The target is the Clostridium ribosomal processing cysteine protease Prp: MTNVLFKKKGGNIISFTANGHTGFGEEGQDILCSAVSAMSYTILNGIIEVLKIDLVQNIDFFIHDESGYLSINLESRSEEDIEKSQVLLRTLLVGFDSMKNYEDYIKVSIEEV

The starting design is a 78-residue minibinder: NDAEAAALGYSPEEVYQLRQRIIALIHEVFPGKPLSPEAREALLNASVTELLRMIEVLERRRAGEASEEDEEELRIFQ

Here is the predicted structure of the unmutated complex.
């Protein structure tokens, strides 16, 4: 199962974490795991390459493929950077909400901090 | 210090999570302040032992129990 957590503060998504493998299929053949990865990488790269926000690896984001771990955390960034990222982060949440039919493999949570 | 972290039983993921805990505490204790390049560098270079100490100091500051030594250590985040 993959656990997906969005943290919100003051109406803004400030962090996203995907943790674990879906277990939908075998390694290298798990199309659900591939979808989670593709969505997560697309949004991370969108923040860096499209919004031109210089996210720092191991501070603002972290990826560990072996454990199925990907994290984006904007808490170290300015309010301007956080606000600019919202369209991408809300789009990511919409994408994961559309996958709720896979609830045995993906759990999506939102936490107010 | 991946080797040091591993020797203390911390995976790279767990070291990242310690940094995330610190950043969350900084955001709570010093709201509205993005992390400076100097503070970012300190977190990237900090050992697990130093990260754990930073958490203890920040938790005391949040509780209103920071010593003068604690306040000196927190200047980098202000």
């Amino acid at each position: 199962m993959t656990n997906v957590l969005f943290k919100k503060k003051g109406g803004n998504i400030i962090s996203f974490t995907a943790n674990g493998h879906t277990g939908f299929g075998e390694e290298g053949q798990d199309i659900l795991c591939s979808a989670v990865s593709a969505m997560s990488y697309t949004i991370l790269n969108g923040i860096i390459e499209v919004l031109k926000i210089d996210l720092v690896q191991n501070i603002d984001f972290f990826i560990h493929d072996e454990s199925g771990y990907l994290s984006i955390n904007l808490e170290s960034r300015s309010e301007e950077d956080i606000e600019k990222s919202q369209v991408l982060l809300r789009t990511l949440l919409v994408g994961f909400d559309s996958m709720k039919n896979y609830e045995d493999y993906i759990k999506v949570s939102i936490e107010e901090v | 210090n991946d080797a040091e972290a591993a020797a203390l039983g911390y995976s790279p993921e767990e070291v990242y999570q310690l940094r995330q805990r610190i950043i969350a505490l900084i955001h709570e204790v010093f709201p509205g302040k993005p992390l400076s390049p100097e503070a970012r560098e300190a977190l990237l270079n900090a050992s697990v032992t130093e990260l754990l100490r930073m958490i203890e100091v920040l938790e005391r500051r949040r509780a209103g129990e920071a010593s003068e030594e604690d306040e000196e250590e927190l200047r980098i985040f202000q």

The site spans the target's strand residues Phe61, Phe62, Tyr69, Ser71 and Asn73, and two loops, Val56 to Asp60 and Glu75 to Ser78. The binder meets it with helix 2, helix 3 and the loop between them. Every structure and binding outcome here is a prediction, with no measurement behind it. Each mutant is made from the best design so far, the baseline.

We begin with leucine 43 to methionine in the binder's helix 3, where the leucine rests against target Ile59. This is expected to leave the complex about as strong as before, so leucine stays. Methionine reaches the same residue, apparently trading one hydrophobic contact for another.

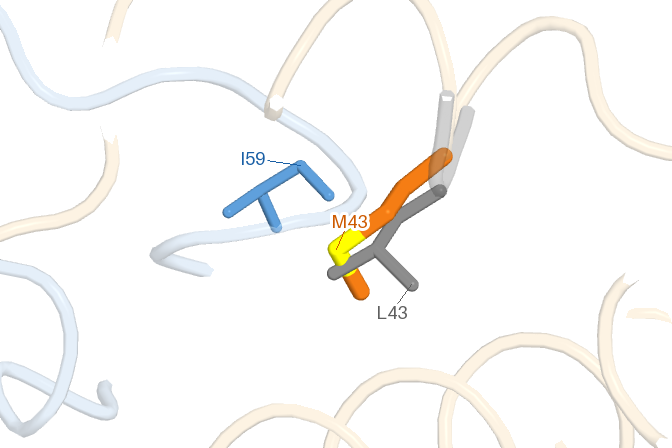
Leucine 43 (gray) to methionine (orange), beside target Ile59 (blue). Only one of the repeated predictions is pictured each time, with dashes for its possible hydrogen bonds; the discussion ignores those that don't recur across predictions.

Next, glutamate 13 to tryptophan comes with tyrosine 16 to valine, both in helix 2. The glutamate hydrogen-bonds to target Ser67, while the tyrosine covers target Asn58, Ile59, Phe61, Phe62 and Tyr69 and bonds to Ser71. Computed against the baseline, binding is flat, and neither is kept. Valine retains only target Asn58 and Phe62, but tryptophan lies against His64 and Tyr69, so one ring may compensate for losing the other.

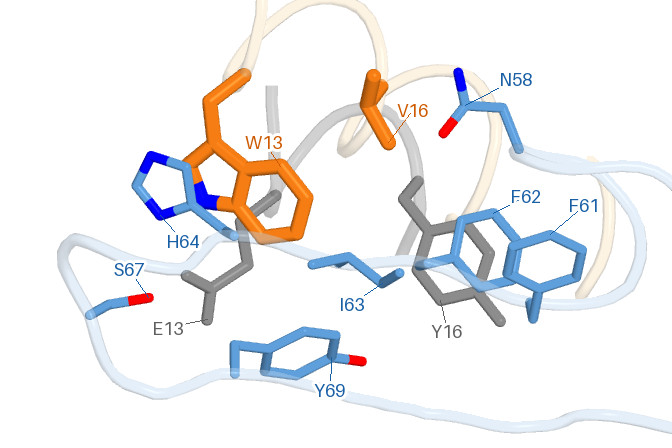
Glutamate 13 to tryptophan and tyrosine 16 to valine, with target Phe62, His64 and Tyr69.

Arginine 40 to tryptophan replaces a helix 3 residue that touches target Val56 and Ile59, near the like charge of Arg77. This is predicted to be a far worse binder. No reliable complex emerges; perhaps the rigid indole cannot fit where a flexible chain does.

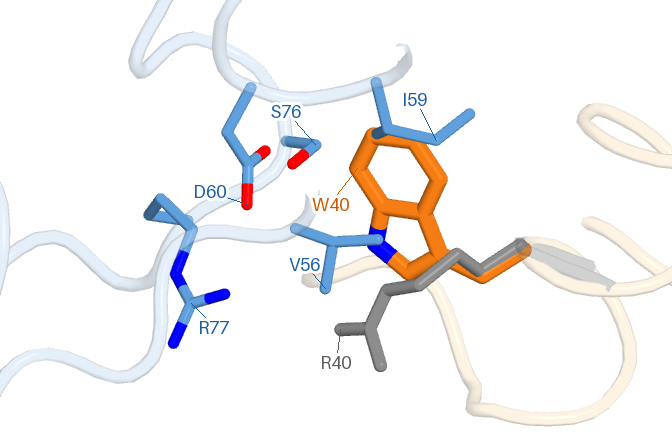
Arginine 40 to tryptophan, overlaid on the baseline pose, with target Val56, Ile59 and Arg77.

Glutamine 17 to valine alters a helix 2 residue that only grazes target Tyr69. Of mutant and baseline, neither is predicted to bind better, so glutamine remains. Valine's contact is just as marginal, which likely explains the tie.

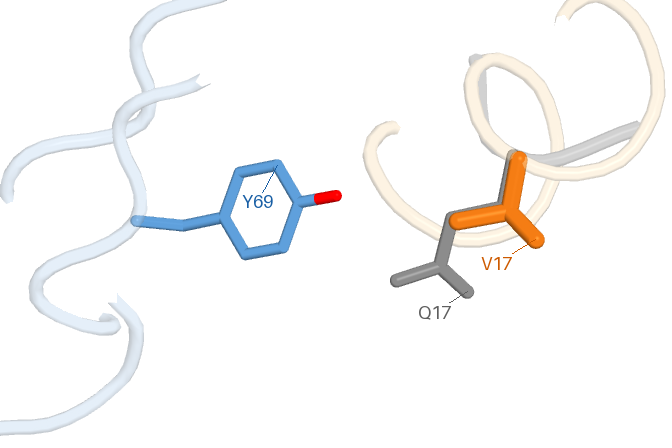
Glutamine 17 to valine, beside target Tyr69.

Tyrosine 16 to arginine exchanges the ring lying on target Phe61, Phe62 and Tyr69 for a charged chain. The predicted binding outcome, relative to the baseline, is a large loss. The binder finds no convincing placement, plausibly because burying a charge on this aromatic patch is costly.

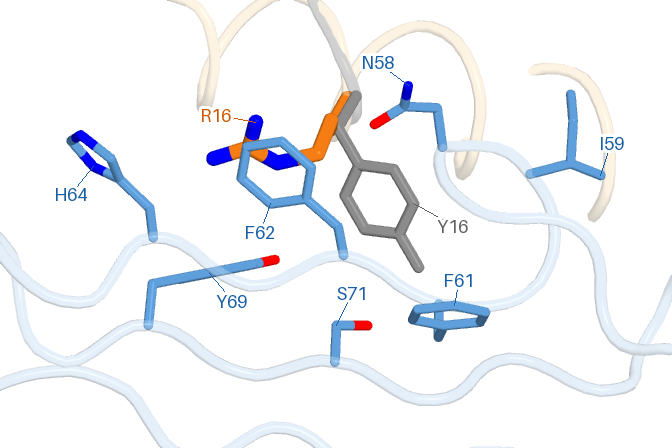
Tyrosine 16 to arginine, overlaid on the baseline pose, with target Phe61, Phe62 and Tyr69.

Tyrosine 16 to asparagine changes that ring again, now with arginine 19 to lysine, where the arginine skims target Asn58 and Ile59. The pair is expected to weaken the complex. Asparagine bonds to target Asn58 and touches Phe62, while lysine stays peripheral. Reduced coverage of the patch is a likely cause, though the two effects cannot be separated.

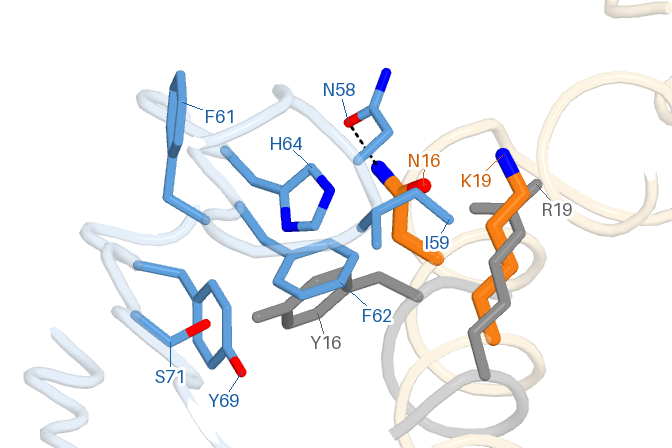
Tyrosine 16 to asparagine and arginine 19 to lysine, with target Asn58, Ile59 and Phe62.

Further along helix 2, histidine 27 to arginine replaces a hydrogen-bond partner of target Lys9. The computed effect on binding is positive, and this becomes the baseline. Arginine forms a salt bridge with target Glu79 and lies along Glu75, bonding to its backbone. These gains seem to outweigh having Lys9's positive charge nearby.

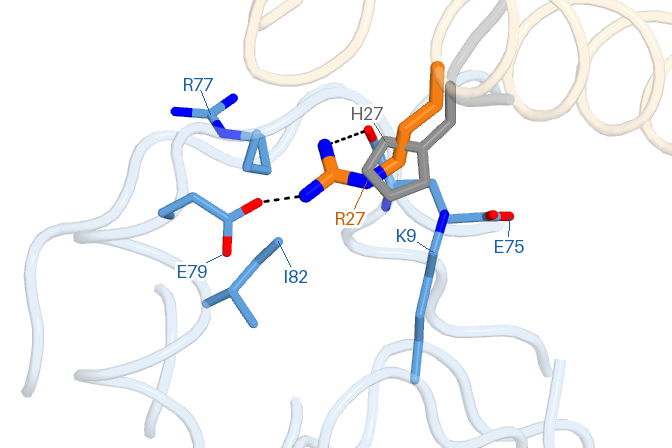
Histidine 27 to arginine, with target Lys9, Glu75 and Glu79.

In the binder's loop, proline 34 to isoleucine changes a residue seated on target Arg77 and Ser78. The mutant is predicted to bind worse. Isoleucine scarcely reaches Ser78, and binder Leu35 loses its backbone hydrogen bond to target Ser76, suggesting that proline holds the loop in shape.

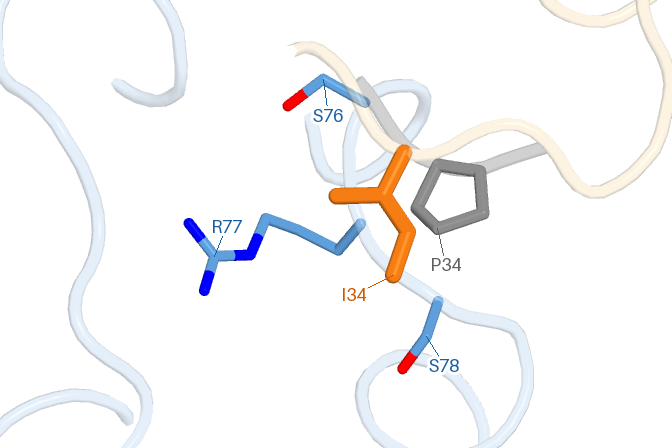
Proline 34 to isoleucine, with target Ser76, Arg77 and Ser78.

Glutamine 20 to tryptophan is paired with isoleucine 23 to tyrosine in helix 2. The glutamine bonds to target Asn73 and the Ile59 backbone, and the isoleucine touches target Glu75 and Ser76. Of the two designs, the baseline is predicted to be much the better binder. The mutant cannot be placed with confidence; either large ring might crowd the helix off the target.

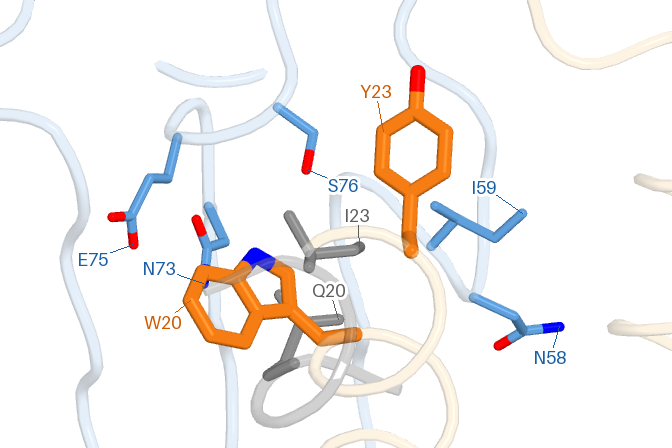
Glutamine 20 to tryptophan and isoleucine 23 to tyrosine, with target Ile59, Asn73 and Glu75.

Arginine 27 to valine and leucine 44 to tyrosine alter, respectively, the partner of target Glu79 and a helix 3 contact with target Asn58 and Ile59. Against the baseline, the modelled outcome is a large loss of binding. Valine keeps only the packing against target Glu75, while tyrosine touches what leucine did. The missing salt bridge is a natural suspect, but tyrosine's bulk may contribute.

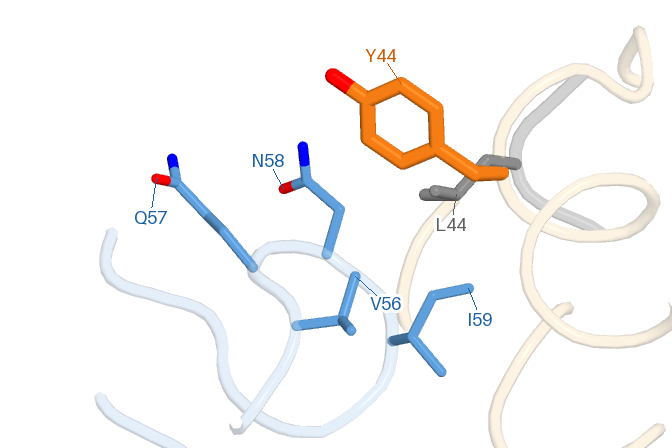
Leucine 44 to tyrosine, with target Asn58 and Ile59.

Leucine 43 to proline returns to the helix 3 contact with target Ile59. This is expected to weaken the complex severely. No dependable pose results, presumably because proline, unlike leucine or methionine, lacks the amide hydrogen that helps hold a helix together.

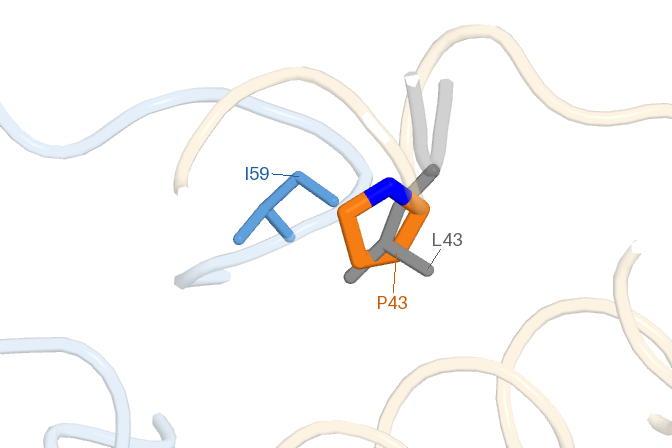
Leucine 43 to proline, overlaid on the baseline pose, beside target Ile59.

Arginine 40 to lysine keeps the charge of the residue touching target Val56 and Ile59. Computed binding improves on the baseline, and lysine is carried forward. It gives up Val56, keeps Ile59, and adds a salt bridge to target Asp60 and a hydrogen bond to Ser76. Its compact amine may fit more easily between the target's loops.

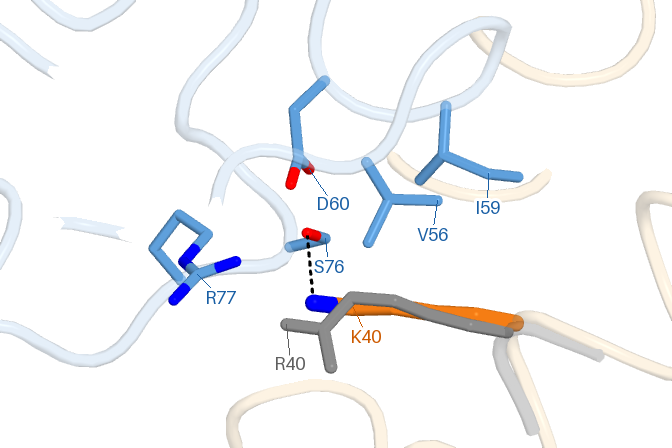
Arginine 40 to lysine, with target Ile59, Asp60 and Ser76.

Alanine 24 to valine, at a helix 2 position that brushes target Glu75, comes with lysine 40 to arginine, reverting the partner of target Asp60. This is expected to be a much poorer binder. Arginine lacks the salt bridge, and valine still hardly meets Glu75. The reversion presumably costs what it earlier gained, but the contacts do not explain the full drop.

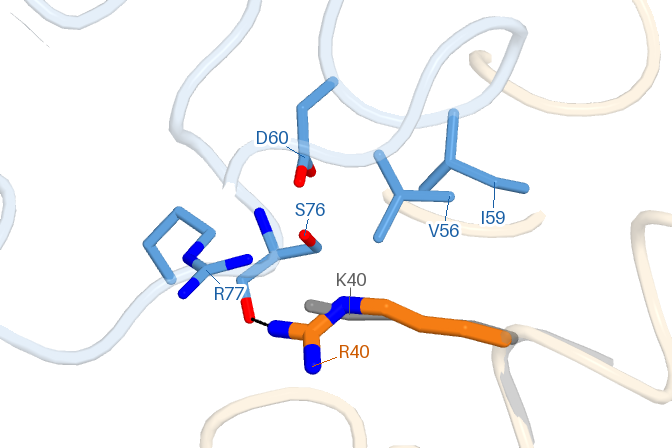
Lysine 40 to arginine, with target Val56, Asp60 and Ser76.

Glutamate 13 to aspartate is combined with glutamine 17 to glutamate. The old glutamate touches target Phe62 and Tyr69 and bonds to Ser67; the glutamine just reaches Tyr69. Of the two designs, the mutant is predicted to bind better, and it becomes the baseline. Binder Asp13 adds a hydrogen bond to target His64, and binder Glu17 now presses against target Tyr69 and bonds to it. Either carboxylate could account for the gain.

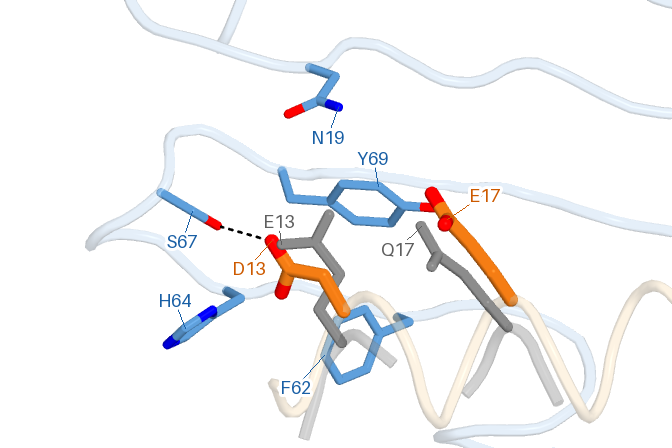
Glutamate 13 to aspartate and glutamine 17 to glutamate, with target His64, Ser67 and Tyr69.

Tyrosine 16 to arginine and glutamine 20 to arginine change the ring on the aromatic patch and the partner of target Asn73. Relative to the baseline, the predicted outcome is a heavy loss. No credible complex forms, echoing the result for arginine at 16 alone, so we learn little about position 20.

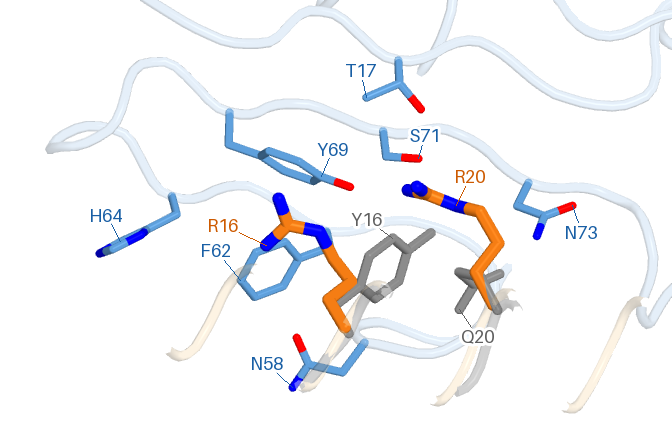
Tyrosine 16 and glutamine 20 to arginine, overlaid on the baseline pose, with target Phe62, Tyr69 and Asn73.

Tyrosine 16 to leucine and glutamate 17 to leucine replace neighbours that both touch target Tyr69. Together they are expected to weaken the complex greatly. The pose is too uncertain to read, but hydrophobicity alone seems a poor replacement for a flat ring and a hydrogen-bonding carboxylate.

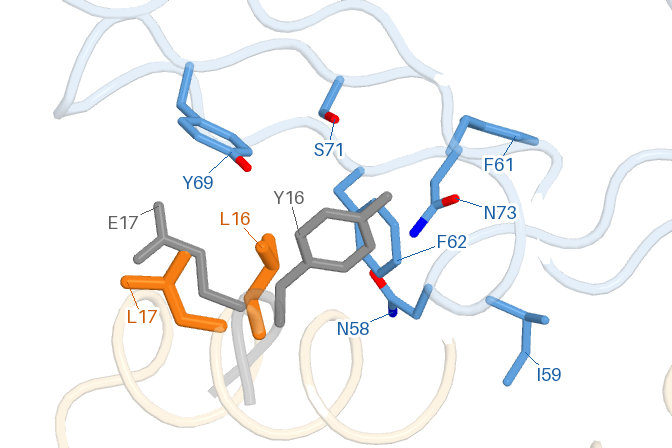
Tyrosine 16 and glutamate 17 to leucine, with target Phe61, Phe62 and Tyr69.

Tyrosine 16 to phenylalanine comes with glutamine 20 to serine. The tyrosine bonds to target Ser71, and the glutamine to target Asn73 and the Ile59 backbone. Computed against the baseline, binding improves, and both are kept. Phenylalanine covers the same patch without the hydroxyl, and serine still bonds to Asn73, while binder Lys40 loses its links to target Asp60 and Ser76. The contacts do not readily explain the gain, though burying fewer polar atoms might help.

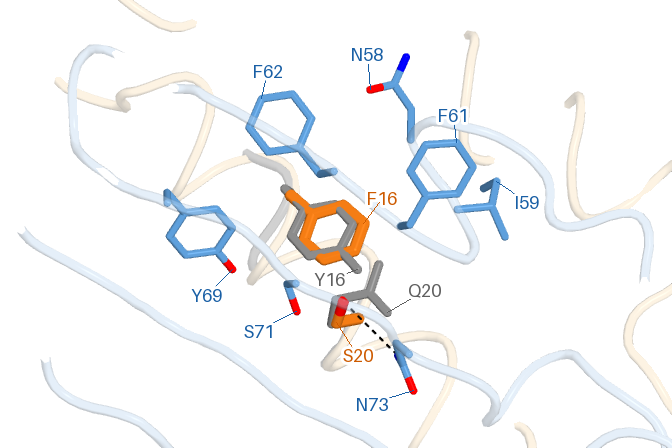
Tyrosine 16 to phenylalanine and glutamine 20 to serine, with target Phe62, Ser71 and Asn73.

This mutant is the best overall, with a confidently modelled interface and far better predicted binding than the start. It carries Asp13, Phe16, Glu17, Ser20, Arg27 and Lys40: NDAEAAALGYSPDEVFELRSRIIALIREVFPGKPLSPEAKEALLNASVTELLRMIEVLERRRAGEASEEDEEELRIFQ

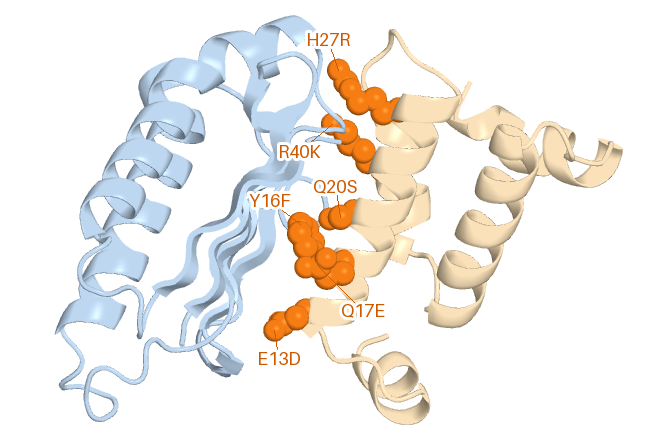
The final complex, target pale blue and binder pale orange, with substituted side chains as orange spheres.

For this target, the predictions favor an aromatic ring at binder position 16, spread over the patch around target Phe62; its hydroxyl appears dispensable. They favor aspartate at 13 with glutamate at 17, facing target His64, Ser67 and Tyr69, and a modest polar residue at 20 for target Asn73, although these gains all came in pairs. Arginine suits position 27, within reach of target Glu79, and lysine suits 40, even though its salt bridge does not persist. Binder Pro34 appears to support the loop's backbone bond to target Ser76, while leucine or methionine at 43 and leucine at 44 cover target Ile59.

The predictions argue against arginine at 16, tryptophan at 40, isoleucine at 34 and proline at 43. More tentatively, since they were tested only in combination, they disfavor asparagine or leucine at 16, large rings at 20, 23 and 44, and valine at 24 or 27.